A phenylalanine lies on a strand of the target, the endoribonuclease YbeY from Acidimicrobiales, with a helix to one side and an acidic loop to the other. A 67-residue minibinder lays its own strands across this site. Every structure and every effect on binding described here is predicted by computation, not measured.

Target sequence: MDNHELPTVETFDERSEDTTVVELDNLATLMAGVLNREGIASTGEASLTLVDPARIAELKAEHLDGDGSPTDVLSFPIDGIEGDSDETGVILVGDIVVCPSVAENQAGEHAGSTQDELALLVIHGSLHLTGWDHAEPEEQAKMWSREKELMIELHGQPARDPWGFDGNGSGSAPATDDGERS

Starting binder: RRVVRALYARIRRRGDRLVALVILAPSDRVEPGEEAFVVIEDGDRPLLFRLTREQRNGISYYRGELV

Backbone model:
């Protein structure tokens, strides 16, 4: 891995009830690596926040007229990759909000382990911050292929195939507030 | 004139300017063309931000610009 100037990822753990073990610094390093592979360098700034299930359900409700049920990740782009550049050149890429206990509950049917699932969510959310979308099947296939590449390069092989490329997995990216997966 | 409460607010710095990412409760939704503001604490300082509704990747939220 080339050691280029990486974007800054600020982390916040705002949980009060969720006790799922999270290696937050590792996830922030992963997020920075994904953003860098997508073209964001040291002028990029982003954040990664961990929250409880009730909190992420609250945040989801604004976007989807949601029923208040928890989701595992939300992504809020600010500048993305083609954002407003000012005199400082700072790019405010965006924020990711993750609920580790929801991810833990989904892991057995997706990436296999909690740590693999969290890594997948961070990769998925980071691609959304940089403009990837999966509303159409062709776009979804391209995004999933990219997720797999980044997962293997920056994290490692997941315990289970969450994308269904082998035809044996449950097949889907992690849930987002756009309703793609739950 | 209309001041709402944020469910989530994150202040970010862009040079000498402050920008905020803001999420509102559904009952406080700002309609297109409506002018609305939020007060966010920066340390002990209450700061007033003007809201602009953003929509990216099917997600609706708000950008705050310091007044």
């Amino acid at each position: 891995m080339d050691n280029h100037e990486l974007p800054t990822v600020e982390t916040f753990d705002e949980r009060s009830e969720d006790t799922t073990v999270v290696e937050l610094d590792n996830l922030a390093t992963l997020m920075a690596g994904v953003l860098n592979r997508e073209g964001i360098a040291s002028t990029g700034e982003a954040s990664l926040t961990l929250v409880d299930p009730a909190r992420i359900a609250e945040l989801k409700a604004e976007h989807l007229d949601g029923d208040g049920s928890p989701t595992d990740v939300l992504s809020f782009p600010i500048d993305g990759i083609e954002g407003d550049s000012d005199e400082t050149g700072v790019i405010l890429v965006g924020d990711i909000v993750v609920c580790p206990s929801v991810a833990e509950n989904q892991a057995g049917e997706h990436a296999g382990s909690t740590q693999d699932e969290l890594a997948l969510l961070v990769i998925h959310g980071s691609l959304h911050l940089t403009g990837w979308d999966h509303a159409e099947p062709e776009e979804q296939a391209k995004m999933w292929s990219r997720e797999k590449e980044l997962m293997i390069e920056l994290h490692g092989q997941p315990a289970r195939d969450p994308w269904g490329f082998d035809g044996n997995g449950s097949g889907s990216a992690p849930a987002t507030d756009d309703g793609e997966r739950s | 004139r209309r001041v709402v409460r944020a469910l989530y607010a994150r202040i970010r710095r862009r040079g000498d300017r402050l920008v905020a990412l803001v999420i509102l409760a559904p009952s406080d939704r700002v309609e297109p063309g409506e002018e609305a503001f939020v007060v966010i604490e920066d340390g002990d300082r209450p700061l007033l931000f003007r809201l602009t509704r953003e929509q990216r990747n099917g997600i609706s939220y708000y950008r705050g610009e310091l007044v």

That phenylalanine is target F76, and binder L21, I23, I59 and Y61 start out gathered around it. Binder L7 and Y8 meet the helix, while a row of arginines faces the target's acidic side chains. Each candidate makes one or two swaps in the reference, the best design so far, and replaces it only by ranking higher.

The first candidate, R29F, ranks about level with the reference. This binder loop position only grazes target E62 with either side chain, so the ring appears to find little to do, although a few contacts shift elsewhere.

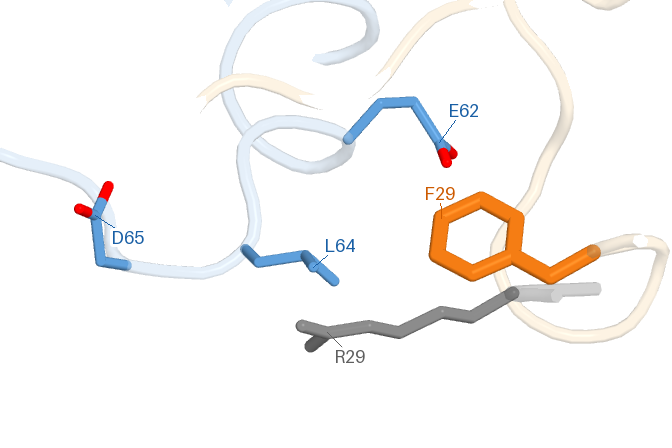
R29F beside target E62, L64 and D65, with the old side chain gray, the new one orange and target residues blue. Dashes in these pictures mark polar contacts in a single prediction; the discussion ignores those that don't recur across predictions.

L24F is predicted to destabilize the complex. Binder L24, also in a loop, hardly reaches target E62. The candidate cannot be placed reliably on the target, so contacts do not explain the loss.

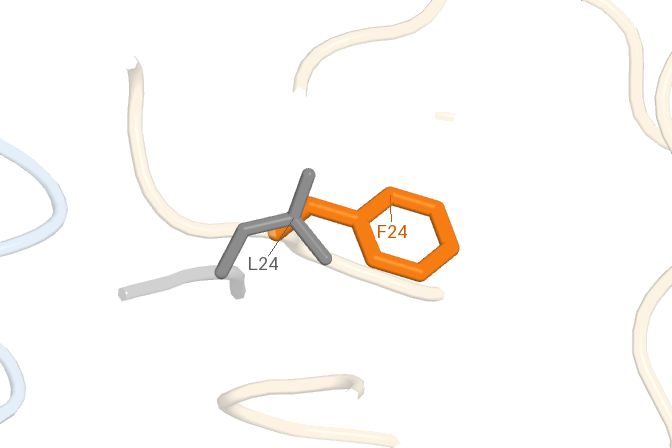
L24F, with no target residue near enough to draw.

I23V/I59L ranks higher and becomes the reference. On the binder's second strand, valine keeps the packing against target L59 and F76 but lets go of E62. On the fifth, the new leucine only brushes target S75, where isoleucine rested on H63 and F76. Binder R12 also gains a hydrogen bond to target S47. Less packing is no obvious reason for a gain, and neither swap can be credited alone.

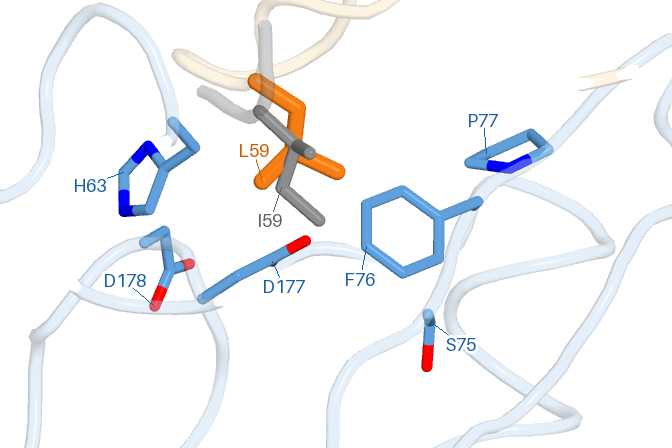
I59L near target H63, S75, F76 and P77.

R13Y is expected to make little difference and is not kept. Both side chains at this first-strand position merely skim target E45, V90 and L92.

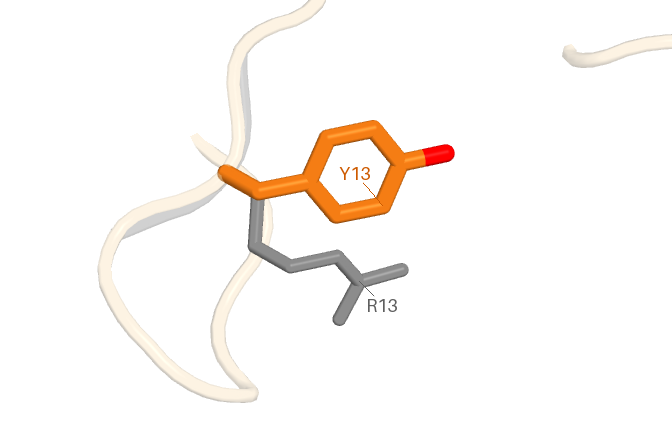
R13Y, with no target residue within drawing distance.

R29P is computed to be unfavorable. The binder loop gives up only a faint touch on target L64. Since phenylalanine is tolerated here, the cost may come from proline's constraint on the backbone.

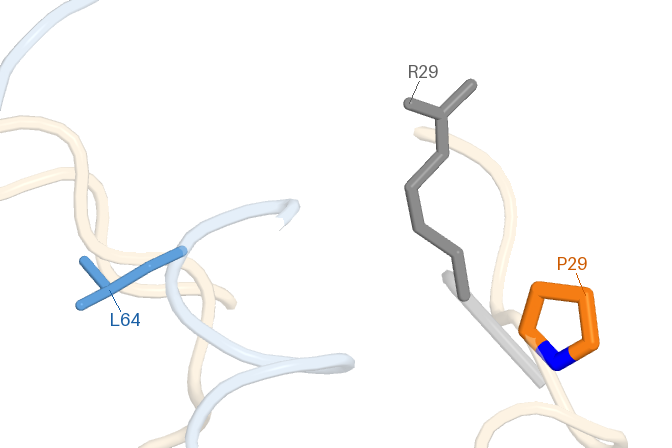
R29P beside target L64.

Y8W is predicted to stabilize the complex and is carried forward. The first-strand tyrosine lies against target L59 and hydrogen-bonds to D95. Tryptophan bonds to target E14 instead and spreads over R55, L59 and V97. Its larger ring plausibly covers more nonpolar surface while still offering a hydrogen-bond donor to an acid.

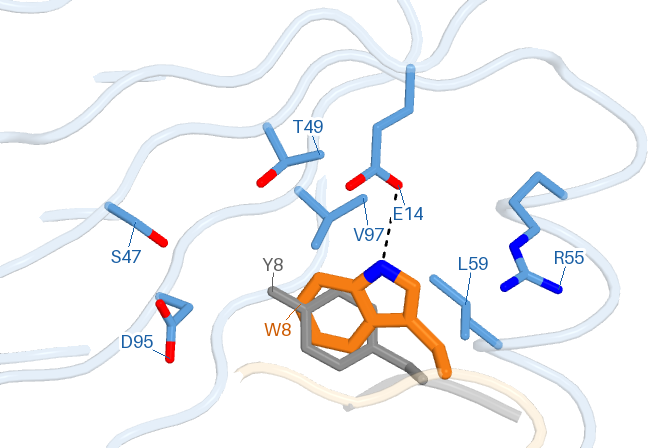
Y8W among target E14, R55, L59, D95 and V97.

R56A is expected to help, and it joins the reference. Alanine on the fourth strand sits against target P77, as arginine does. Next door, binder N57 gains hydrogen bonds to target H128 and the backbone of S75, which suggests that removing the long side chain lets its neighbor settle in.

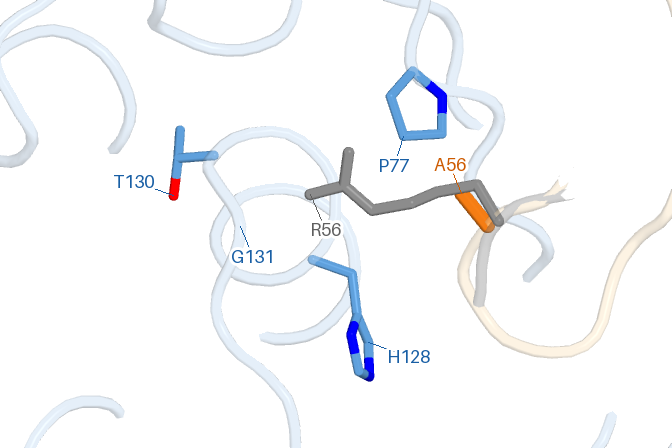
R56A near target P77 and H128.

With R17F, the ranking is essentially unchanged, and the reference stays. The second-strand arginine forms a salt bridge with target D86, whereas phenylalanine finds no lasting partner. That bridge seems to contribute little, as is common for exposed ion pairs.

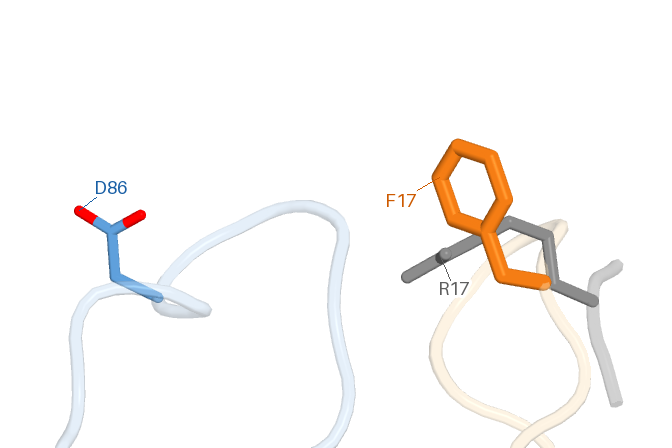
R17F beside target D86.

V23M/Y61F ranks far lower, and the candidate has no dependable bound position. Methionine may crowd the space where binder V23 meets target L59 and F76. Phenylalanine lacks the hydroxyl with which binder Y61, on the fifth strand, can bond to the backbone of target P77. Either or both could be responsible.

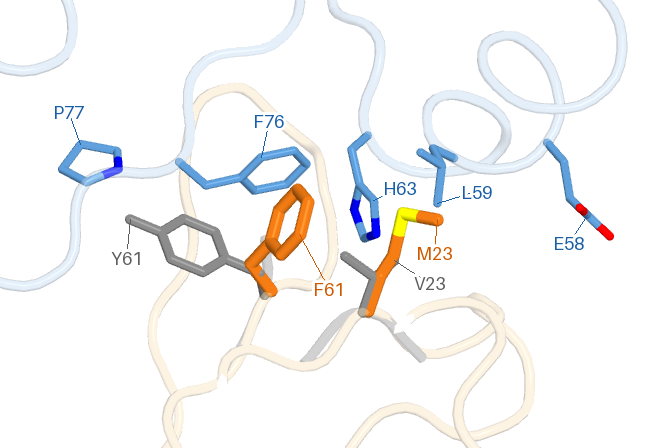
V23M/Y61F laid onto the earlier design's pose, with target L59, H63, F76 and P77.

L59Q is expected to hurt. In the current reference, binder L59 nestles against target H63, L74 and F76. Glutamine keeps only H63, and binder N57 loses its bond to the target S75 backbone. A polar amide is probably a poor match for this largely nonpolar patch.

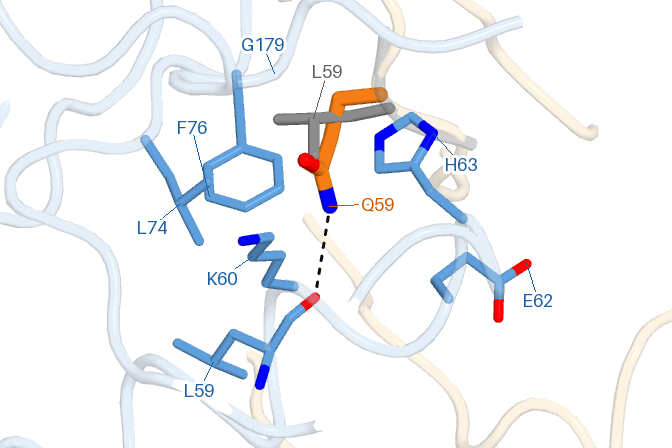
Binder L59Q near target H63, L74 and F76.

L59S is predicted to destabilize the complex greatly. Again target H63 is the only contact left at this position, and the same N57 bond disappears. Serine is small as well as polar, so it likely leaves more of the patch uncovered than glutamine does.

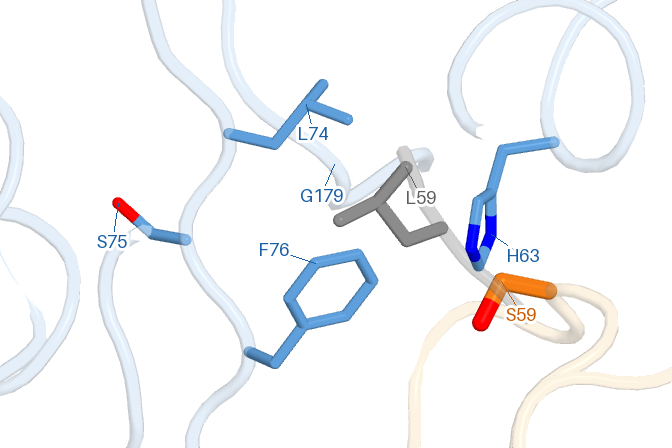
Binder L59S near target H63, L74, S75 and F76.

R14V/R29H ranks lower. Binder R14 reaches from the first strand to form salt bridges with target D79 and D84; valine loses both and leans on target V90 and L92. Histidine gives up just a glancing contact with target E62. The lost charge pairing is the likelier cause, though the swaps are not tested separately.

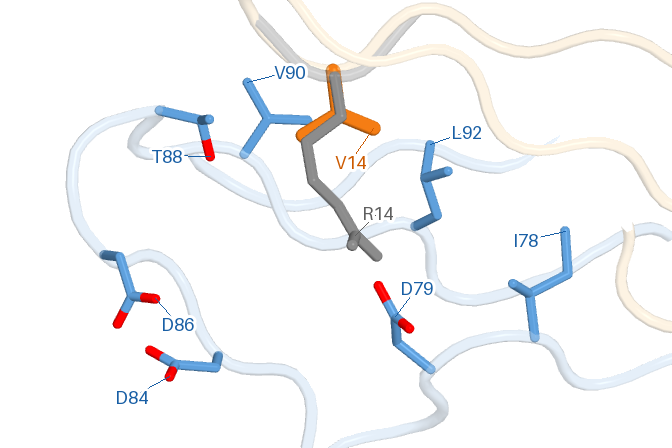
R14V among target D79, D84, D86, V90 and L92.

R10G/V23Y is computed to be strongly unfavorable, and its placement on the target is uncertain. Glycine removes a first-strand side chain that rests on target F12, pairs with E14 and hydrogen-bonds to T49, and it also tends to weaken strands. Tyrosine may be too bulky for valine's spot against target L59 and F76.

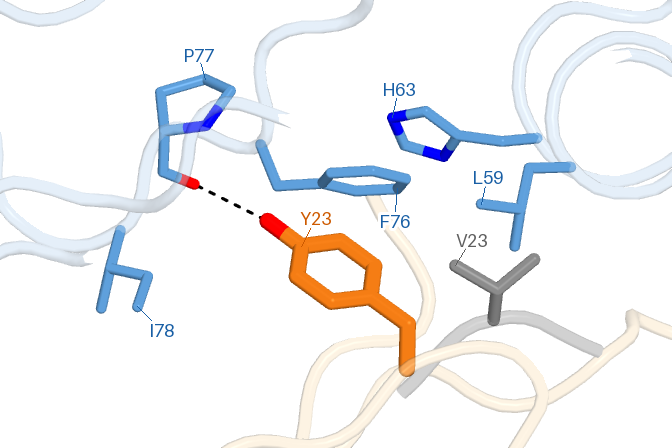
V23Y near target L59, H63 and F76.

L7F/R10K ranks below the reference. Lysine preserves the contacts with target F12 and E14 but drops the hydrogen bond to T49, perhaps because it lacks arginine's broad, forked tip. Phenylalanine adds packing against target R55 and L59, yet the backbone hydrogen bond between binder position 7 and R55 is lost. Either missing bond could matter.

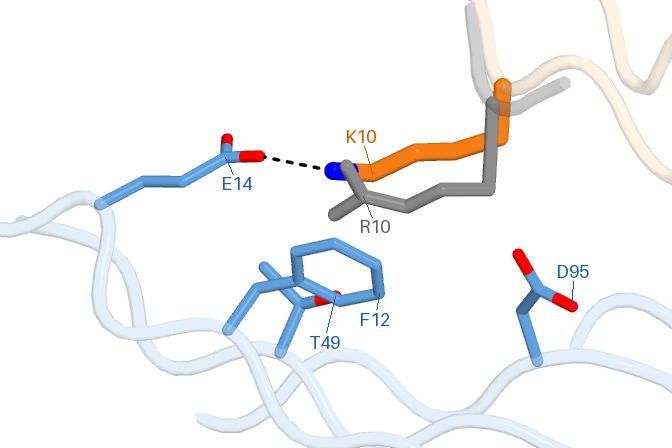
R10K with target F12, E14, T49 and D95.

R12K/A25L is computed to be favorable, and both swaps are kept. On the first strand, lysine retains the salt bridge to target D95 and the contact with L92, trades A46 for I78, and hydrogen-bonds to S47. Binder loop position 25 stays at the fringe of target E62. Elsewhere, binder R14 and R17 add contacts with target D84, while R63 loses its bond to the target I78 backbone. The contacts point toward lysine, but leucine may contribute too.

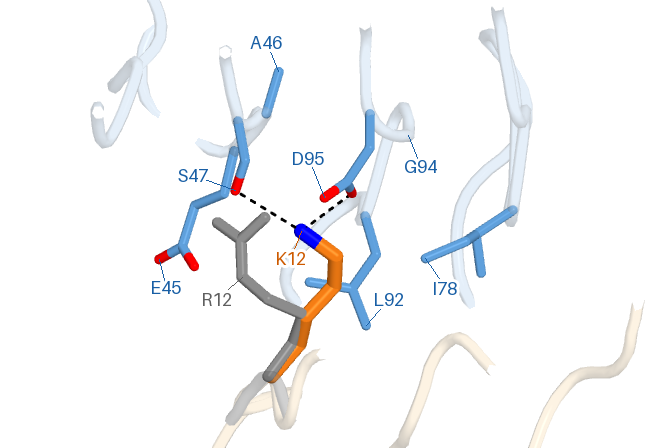
R12K among target A46, S47, I78, L92 and D95.

G58Y is expected to hurt severely. The binder's loop glycine lies just at the edge of target H63 and L64, and no trustworthy pose emerges with tyrosine. The ring may not fit, or the turn may need glycine's flexibility.

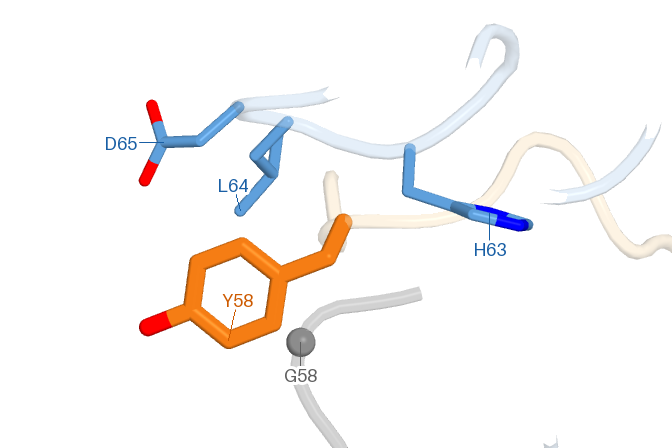
G58Y laid onto the earlier design's pose, with target H63, L64 and D65.

L7S/Y61F ranks much lower. Serine keeps the backbone bond to target R55 but exchanges leucine's packing on E58 for a hydrogen bond to E62. Phenylalanine still lies against target F76 and P77, without tyrosine's bond to the P77 backbone. Both candidates containing Y61F fall steeply, which suggests that the hydroxyl matters, although each carries a second swap.

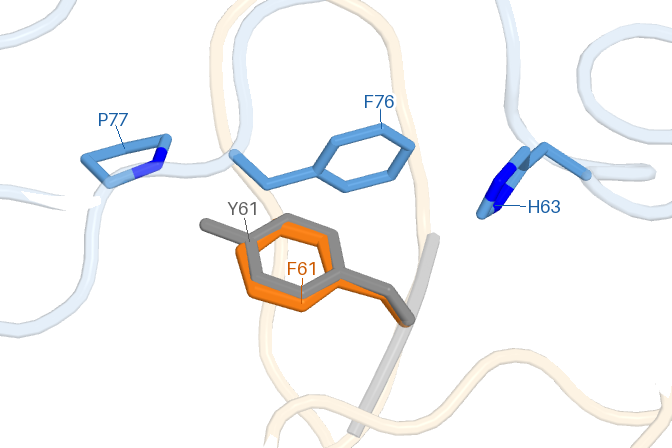
Y61F beside target H63, F76 and P77.

R13W/P26R is predicted to destabilize the complex. Tryptophan remains as peripheral as arginine at binder position 13. In the loop, proline's packing on target A61 and E62 gives way to hydrogen bonds with both, with packing kept on E62. Binder N57 also loses its bond to target S75. That loss, or a looser loop, may outweigh the new contacts.

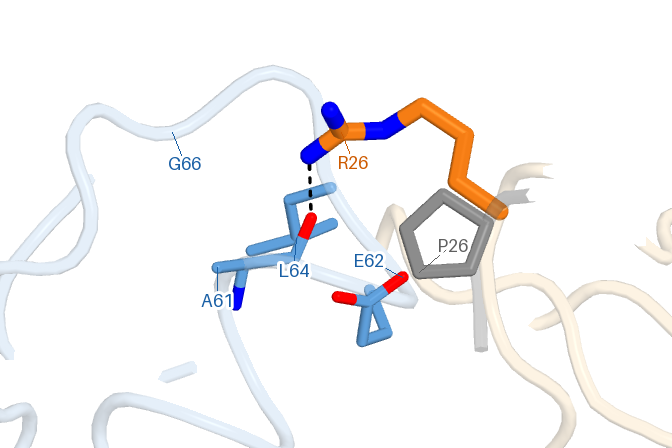
P26R near target A61, E62, L64 and G66.

The best design overall carries Y8W/R12K/I23V/A25L/R56A/I59L. It ranks far higher than the start, and its interface is predicted with confidence.

Final binder: RRVVRALWARIKRRGDRLVALVVLLPSDRVEPGEEAFVVIEDGDRPLLFRLTREQANGLSYYRGELV

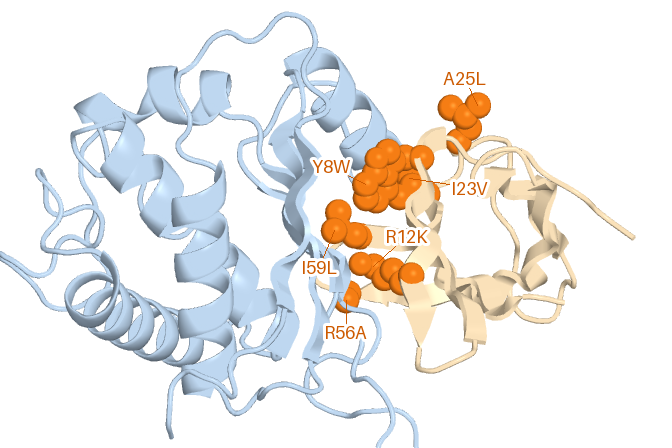
The whole final complex, with the target pale blue, the binder pale orange and side chains that differ from the start as orange spheres.

For this target, the predictions favor a closely fitted nonpolar center around F76, supplied by binder L21, V23, L59 and Y61. Position 59 does better with leucine than with a polar residue. Evidence from paired swaps suggests keeping position 23 compact and retaining the hydroxyl at 61. Single swaps support tryptophan at binder position 8, spanning target R55, L59 and V97, and alanine at 56, beside the hydrogen-bonding N57.

Around that center, the favored designs set positive side chains against the target's acids: binder R10 with E14, K12 with D95, and R14 with D79 and D84, though none is varied alone. Aromatic swaps at binder positions 13, 17 and 29 bring no predicted gain. The predictions argue against larger rings at binder loop positions 24 and 58, against proline at 29, and against glutamine or, especially, serine at 59.